The target, a Velvet domain-containing protein from Helotiales: MLNLAIHPPSRARPGVVLSMPVAARLTTEYNIFGELNHIWAVATLIHKDSGETLYNQLGGNPTDSAHPLPDTGSADRAYFYFPDLVIHEPGRYRIRITLMRMDYSQASSPDGVVTACEYVDTHSITVESGASTRVRPNAQERSFLRVLRDDGQPVPSF

The starting design, a 64-residue minibinder: RFFDANGNEIEFRVFKINGINIVLARYSPDFGMEFLLDEKGKVTSRAITIDEFDRLVEEYRALQ

This is the structural model for those sequences.
Amino acid sequence: MLNLAIHPPSRARPGVVLSMPVAARLTTEYNIFGELNHIWAVATLIHKDSGETLYNQLGGNPTDSAHPLPDTGSADRAYFYFPDLVIHEPGRYRIRITLMRMDYSQASSPDGVVTACEYVDTHSITVESGASTRVRPNAQERSFLRVLRDDGQPVPSF
Amino acid sequence: RFFDANGNEIEFRVFKINGINIVLARYSPDFGMEFLLDEKGKVTSRAITIDEFDRLVEEYRALQ
């Protein structure tokens, strides 16, 4: 199951990297564990009021590979990390993280089949000029940021 | 078949060339993406135009 591990801020400024990175984690219940090299995640922007997907309004790198998590006795087995996302225009949005999979098990397709397995949406983000971007990660987010830093990922100073 | 939050159908085309998995996605009439997955699962992506989508489909089909 795909879940958020680090949440974006509820407020952001247009054209400025989000003050909190976005991270998602994937649990062991998902029967893709032997296939981490065939999965990835894609971030897309959804306009809150219209529900429209806005393909050209999300900046930064919207794609990440599955990164293995250490076995800590938790169900969490992999993560996806989006440290540099930018929303270009004022408005109200959600960010959707979609789990993608390449599946070669279907005998009728020699090239494999891409599936969108599941997604998770962030809470609403209000983007406006002059927004305060003061954020403090909670205890669970701070713990996960430490995991990310130990894995060599860029982690902002809070 | 895949649909975005607007109900638009998303077309995917898949190729494997020299051990690299290539996924071309047409998300809308105006926007596509190319994903490259290496043998170790590292992914890179780029935005592409629909003209590029059509051109890359023919190019990769010929190489496969």

The site centered on a strand surface of the target bearing Trp40, Val42, Met100, Met102 and Val114. Around it lay the strand segments Thr63–Ser65 and Thr115–Ala116, and loops carrying Asn37, Gly51–Asn56 and Tyr104. The binder met this surface with four strands and adjoining loops. All structures and binding outcomes here were computed from models, not measured.

## Variant 1: V23M+S28L

V23M+S28L was predicted to weaken binding greatly. The binder's Val23 had rested against target Trp40 and Val114, and methionine reached Met102 as well, but binder Phe35 lost Trp40. Leu28 gave up the serine's contact with target Tyr55. Crowding near Trp40 may have contributed, although neither substitution was tested alone.

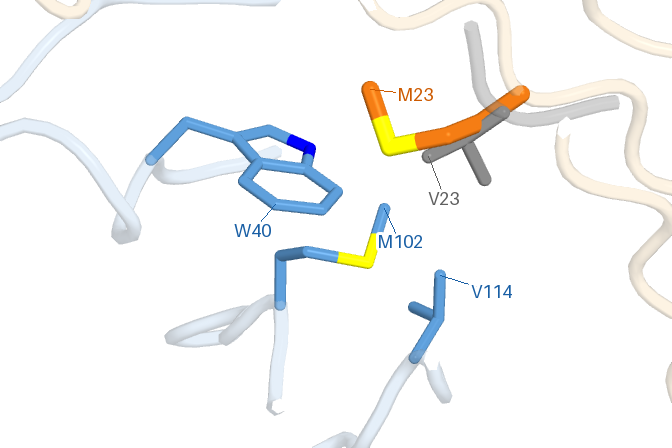
V23M near Trp40, Met102 and Val114, with the old side chain gray, the new one orange and target residues blue. Each close-up shows one of several predicted models, with close polar atoms joined by dashes; the discussion ignores those that don't recur across predictions.

## Variant 2: F2R+F12L

For F2R+F12L, predicted affinity fell relative to the running best, still the starting design. The binder's Phe2 had covered target Val114–Ala116, whereas arginine only grazed Thr115 and Ala116. Leu12 kept target Val114 but exchanged Met100 for Thr115. The binder shifted, and its Asp4 and Asn6 lost their hydrogen bonds to target Tyr55 and Thr53. Removing both rings probably left the nonpolar surface less well covered.

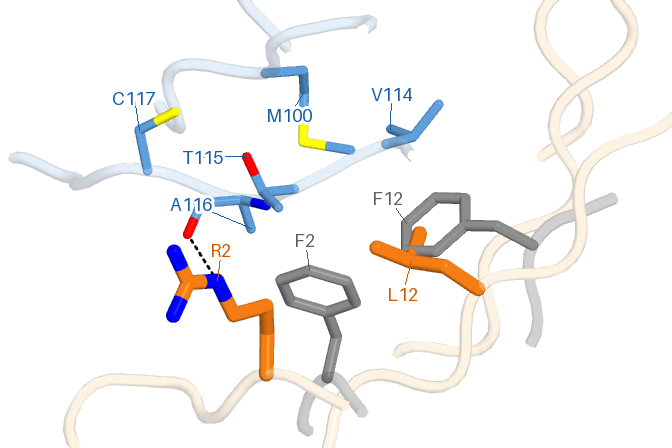
F2R+F12L beside target Met100 and Val114–Cys117.

## Variant 3: Y27K

Y27K yielded a far looser binder in the model. Like the tyrosine, lysine on the binder's second strand lay against target Tyr55, but binder Asp4 and Asn6 lost their bonds to that loop. A positive charge may have been costly to shelter in this largely nonpolar setting.

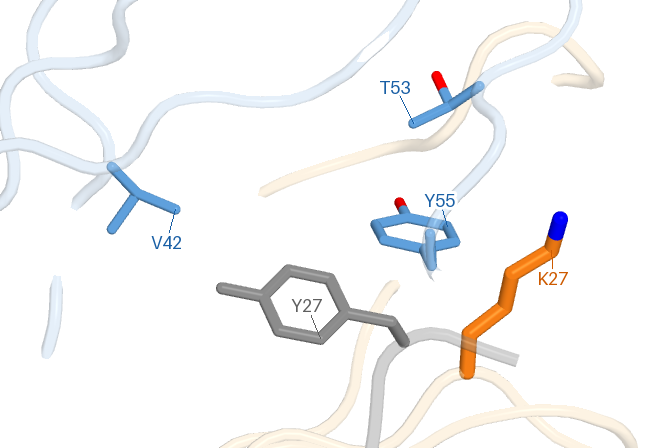
Y27K with target Val42, Thr53 and Tyr55.

## Variant 4: N21D

Following N21D, the modeled complex was about equally stable. Aspartate kept the hydrogen bond from binder position 21 to target Tyr104, and leaned on that residue instead of Met102. Both side chains can accept a bond from a tyrosine hydroxyl, which may explain the tolerance.

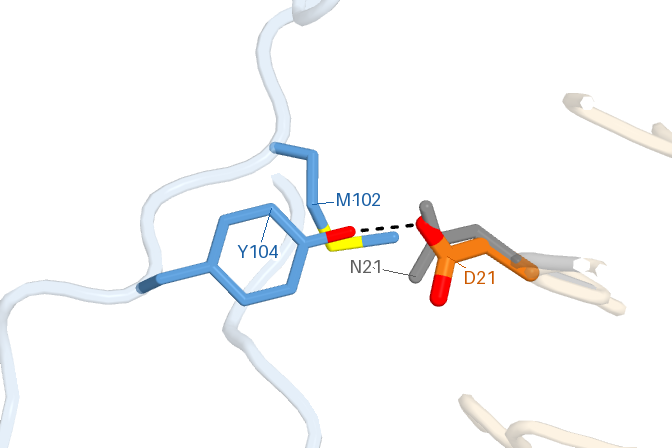
N21D beside target Met102 and Tyr104.

## Variant 5: Y27M

The prediction was that Y27M strengthened binding, and it became the running best. Where the tyrosine had touched target Tyr55, the flexible, uncharged methionine reached Met100, plausibly a good nonpolar match. Binder Phe2 gained target Cys117, Glu118 and Tyr119. Binder Asp4 and Asn6 lost their loop bonds just as with Y27K, so that loss alone could not explain the lysine's result.

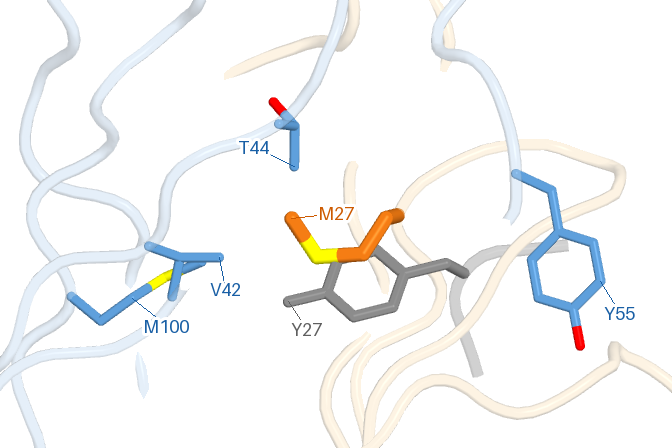
Y27M among target Val42, Thr44, Tyr55 and Met100.

## Variant 6: F2Q+E11I

With F2Q+E11I, computed affinity rose, and both substitutions were carried forward with Y27M. The binder's Phe2 had lain along target Ala116–Tyr119; glutamine instead hydrogen-bonded to the backbone of Val114 and Ala116 and touched Thr115. An amide, both donor and acceptor, suits an exposed strand edge.

Binder Asp4 and Asn6 regained their loop bonds, Met27 moved from target Met100 to Tyr55, and Phe12 left target Thr115 and Ala116. Binder position 11 made no lasting contact before or after, but isoleucine favors strands and may have helped indirectly.

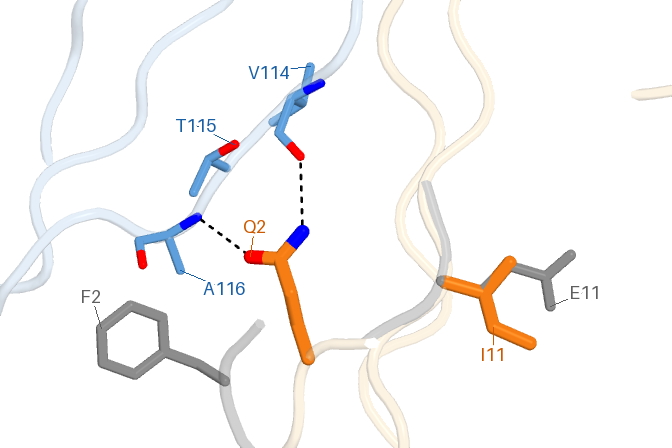
F2Q+E11I with target Val114–Ala116, the old binder laid onto the new pose.

## Variant 7: A5S

A5S gave a binder predicted to match the running best. The binder's Ala5 had only brushed target Gly51, Thr53 and Arg96, whereas serine hydrogen-bonded to Thr53 and the backbone of Gly51. The new bonds perhaps only repaid the cost of taking the hydroxyl out of water.

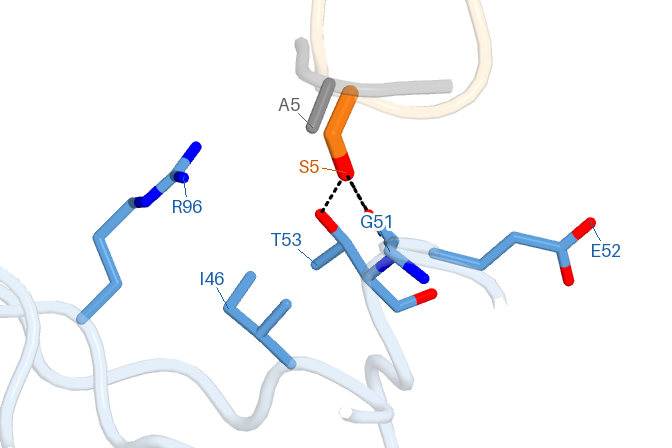
A5S near target Gly51, Glu52, Thr53 and Arg96.

## Variant 8: Q2I+G41Y

Following Q2I+G41Y, the complex was predicted to be less stable. Ile2 touched target Ala116 and Cys117 but could not reproduce the glutamine's bonds. The binder's Gly41 had made a backbone bond to target Ser65; tyrosine instead met Asn37 and His38 and bonded to Tyr104. Binder Asp4 and Asn6 also lost their loop bonds. The added packing apparently did not repay these losses, and either substitution could have been responsible.

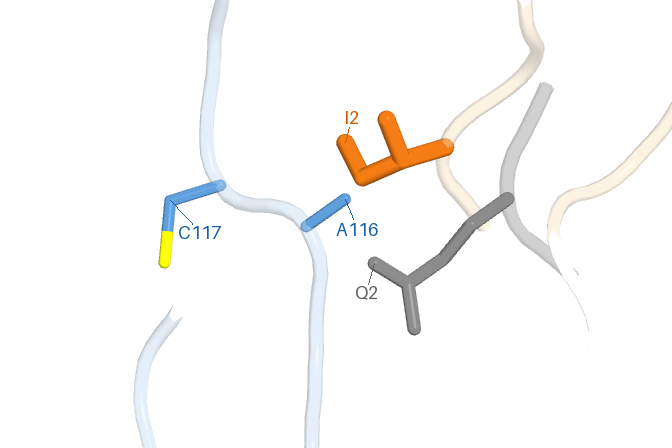
Q2I beside target Ala116 and Cys117, the old binder laid onto the new pose.

## Variant 9: M27F+F31Y

M27F+F31Y was expected to leave binding essentially unchanged. The binder's Phe27 lay against target Tyr55 as the methionine had, and its Tyr31 kept the phenylalanine's contacts with target Tyr55 and Asn56. Both replacements offered nonpolar surface to the same partners.

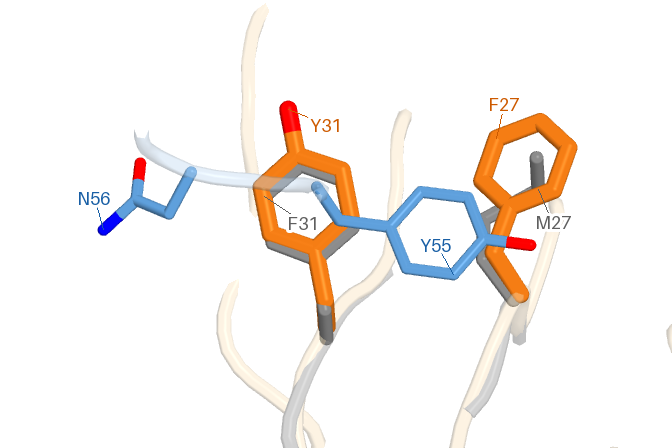
M27F+F31Y beside target Tyr55 and Asn56.

## Variant 10: Q2F+M27F

For Q2F+M27F, modeled affinity dropped. The binder's Phe2 only skimmed target Ala116, forfeiting the glutamine's backbone bonds. Phe27 kept target Tyr55, adding a backbone bond to it and a contact with Met100. Since M27F had been tolerated in the preceding variant, position 2 was the likelier cause.

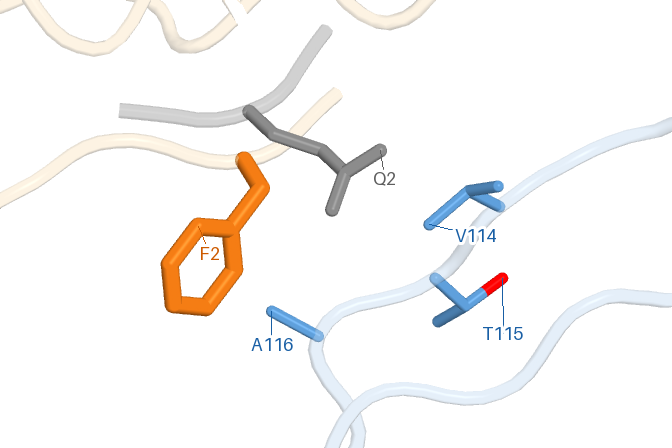
Q2F beside target Val114–Ala116.

## Variant 11: F31Y

F31Y alone produced a binder computed to be equivalent to the running best. The ring on the binder's third strand still met target Tyr55 and Asn56, and the added hydroxyl found no bonding partner on the target.

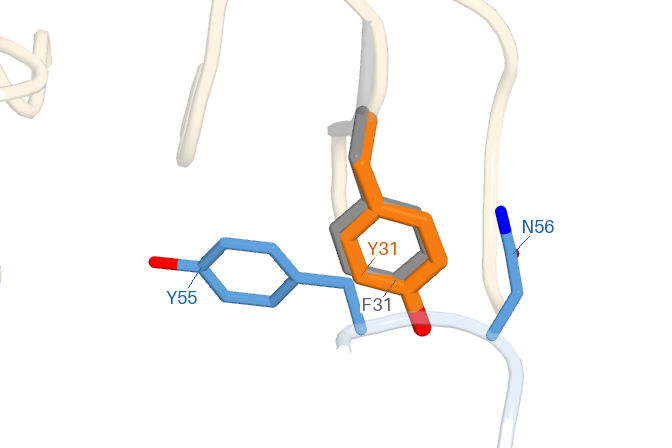
F31Y with target Tyr55 and Asn56.

## Variant 12: Q2F+Y60F

After Q2F+Y60F, the modeled complex was less stable. The binder's Phe2 rested on target Thr115 and Ala116, again without the glutamine's bonds. Position 60, in the binder's helix, stayed clear of the interface with either ring. An indirect effect was possible, but the repeated decline pointed to the loss of Gln2.

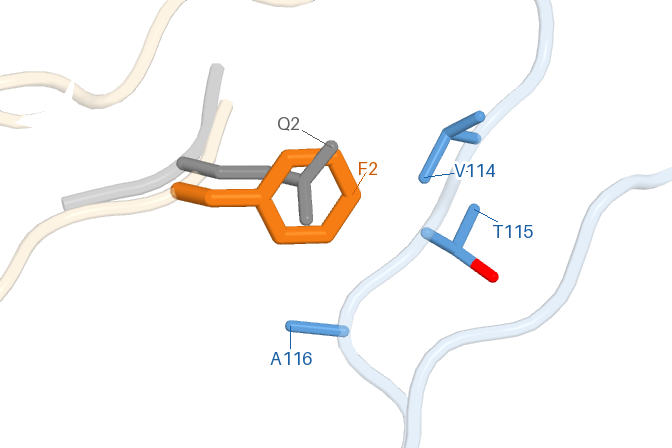
Q2F against target Val114–Ala116.

## Variant 13: N21K+F31Y

The model indicated that N21K+F31Y left binding about the same. The binder's Lys21 gave up target Met102 but lay against Tyr104 and still hydrogen-bonded to it, while Tyr31 retained target Tyr55 and Asn56. Because a hydroxyl can both donate and accept, Tyr104 could plausibly partner either charge.

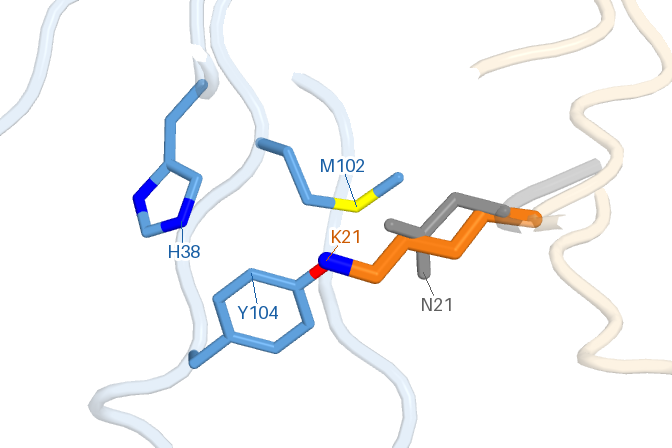
N21K near target His38, Met102 and Tyr104.

## Variant 14: A5Y

For A5Y, predicted affinity fell. The ring pressed against target Gly51 and Arg96, which the binder's alanine had scarcely reached. Binder Asp4 and Asn6 lost their bonds to target Tyr55 and Thr53, binder Met27 moved from Tyr55 to Met100, and binder Met33 gained target Val42. A loop position that accommodated serine seemed unable to take a ring without displacing its neighbors.

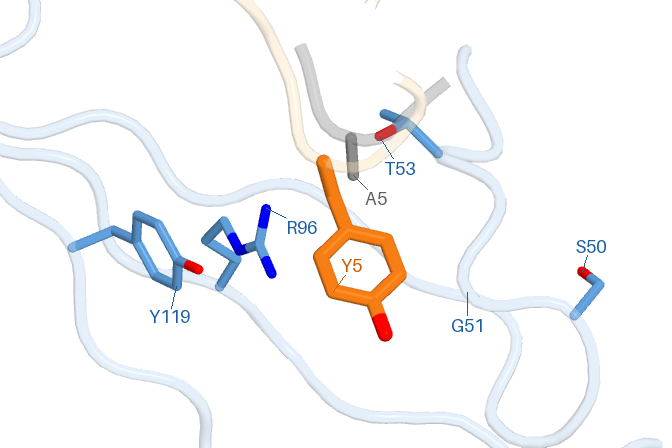
A5Y among target Ser50, Gly51, Thr53, Arg96 and Tyr119.

## Variant 15: M27F

M27F by itself yielded a binder predicted to equal the running best. Phenylalanine preserved the methionine's contact with target Tyr55, so a ring was acceptable here, and position 2 looked more clearly responsible for the Q2F+M27F result. The contacts did not explain why methionine had surpassed tyrosine in the earlier background yet only matched phenylalanine.

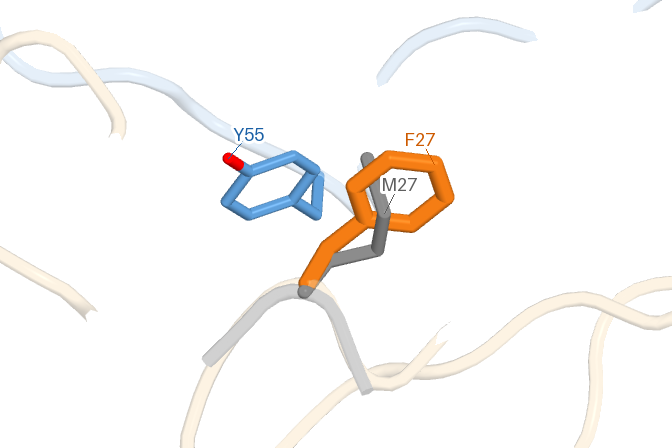
M27F beside target Tyr55.

## Variant 16: N21D

Following N21D, now on the improved background, computed stability was again about level. The binder's aspartate left target Met102 and kept the bond to Tyr104, suggesting that the Met102 contact was dispensable at this position.

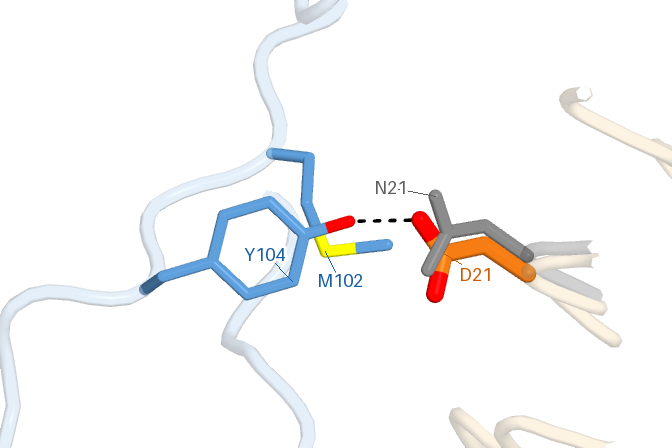
N21D with target Met102 and Tyr104.

## Variant 17: E39L+K42Q

E39L+K42Q was predicted to make little difference to binding. Binder loop position 39 bonded to target Asn37 through the backbone, an interaction that leucine maintained. The binder's Gln42, like the lysine, only just reached target Ser65. Neither charge appeared important to the interface.

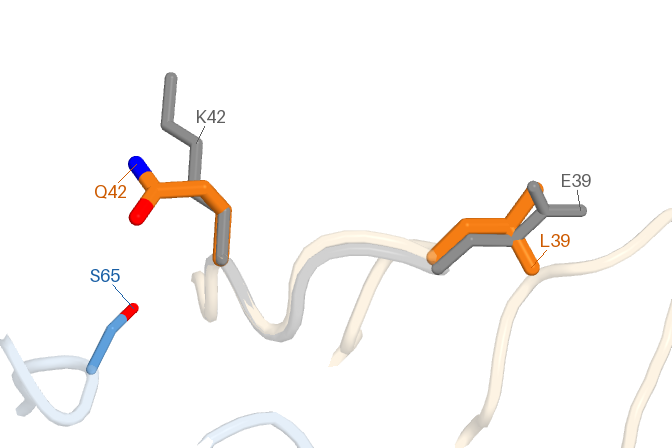
E39L+K42Q near target Ser65.

## The best design

The best design overall was variant 6, carrying F2Q+E11I+Y27M, with a confidently modeled interface and tighter predicted binding than the start: RQFDANGNEIIFRVFKINGINIVLARMSPDFGMEFLLDEKGKVTSRAITIDEFDRLVEEYRALQ

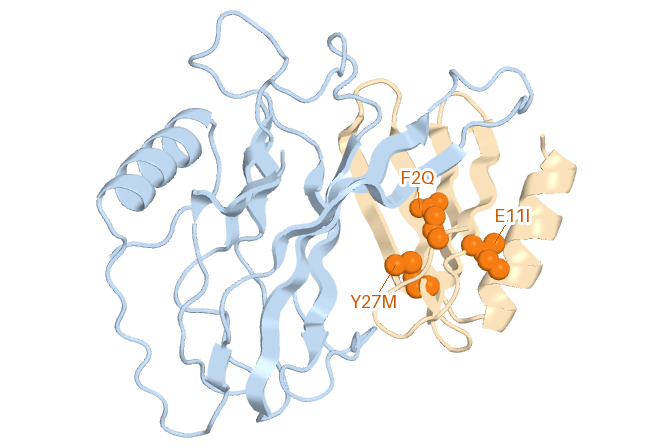
The final complex, with the target pale blue, the binder pale orange and the side chains that differ from the start as orange spheres.

## What the target wanted

The predictions favored a nonpolar center, with binder Phe12, Val14, Val23, Phe35 and Leu37 covering target Trp40, Val42, Met100, Met102 and Val114. Beside it, binder Gly41, Val43 and Ser45 hydrogen-bonded along target Thr63–Ser65, and binder Asp4 and Asn6 held target Tyr55 and Thr53. Most of these positions were never varied, so their roles rested on modeled contacts.

Among the varied binder positions, the models preferred glutamine at 2, bonding to the target's strand backbone, although it arrived together with Ile11. They favored methionine or phenylalanine at 27, near target Tyr55, and a small residue at 5. Position 31 accepted either phenylalanine or tyrosine, and 21 accepted each polar partner tried for target Tyr104.

The predictions argued against lysine at 27, tyrosine at 5 and nonpolar replacements for Gln2. V23M+S28L, F2R+F12L and Q2I+G41Y were disfavored as pairs. Added contacts often brought no predicted gain, particularly when they displaced existing ones.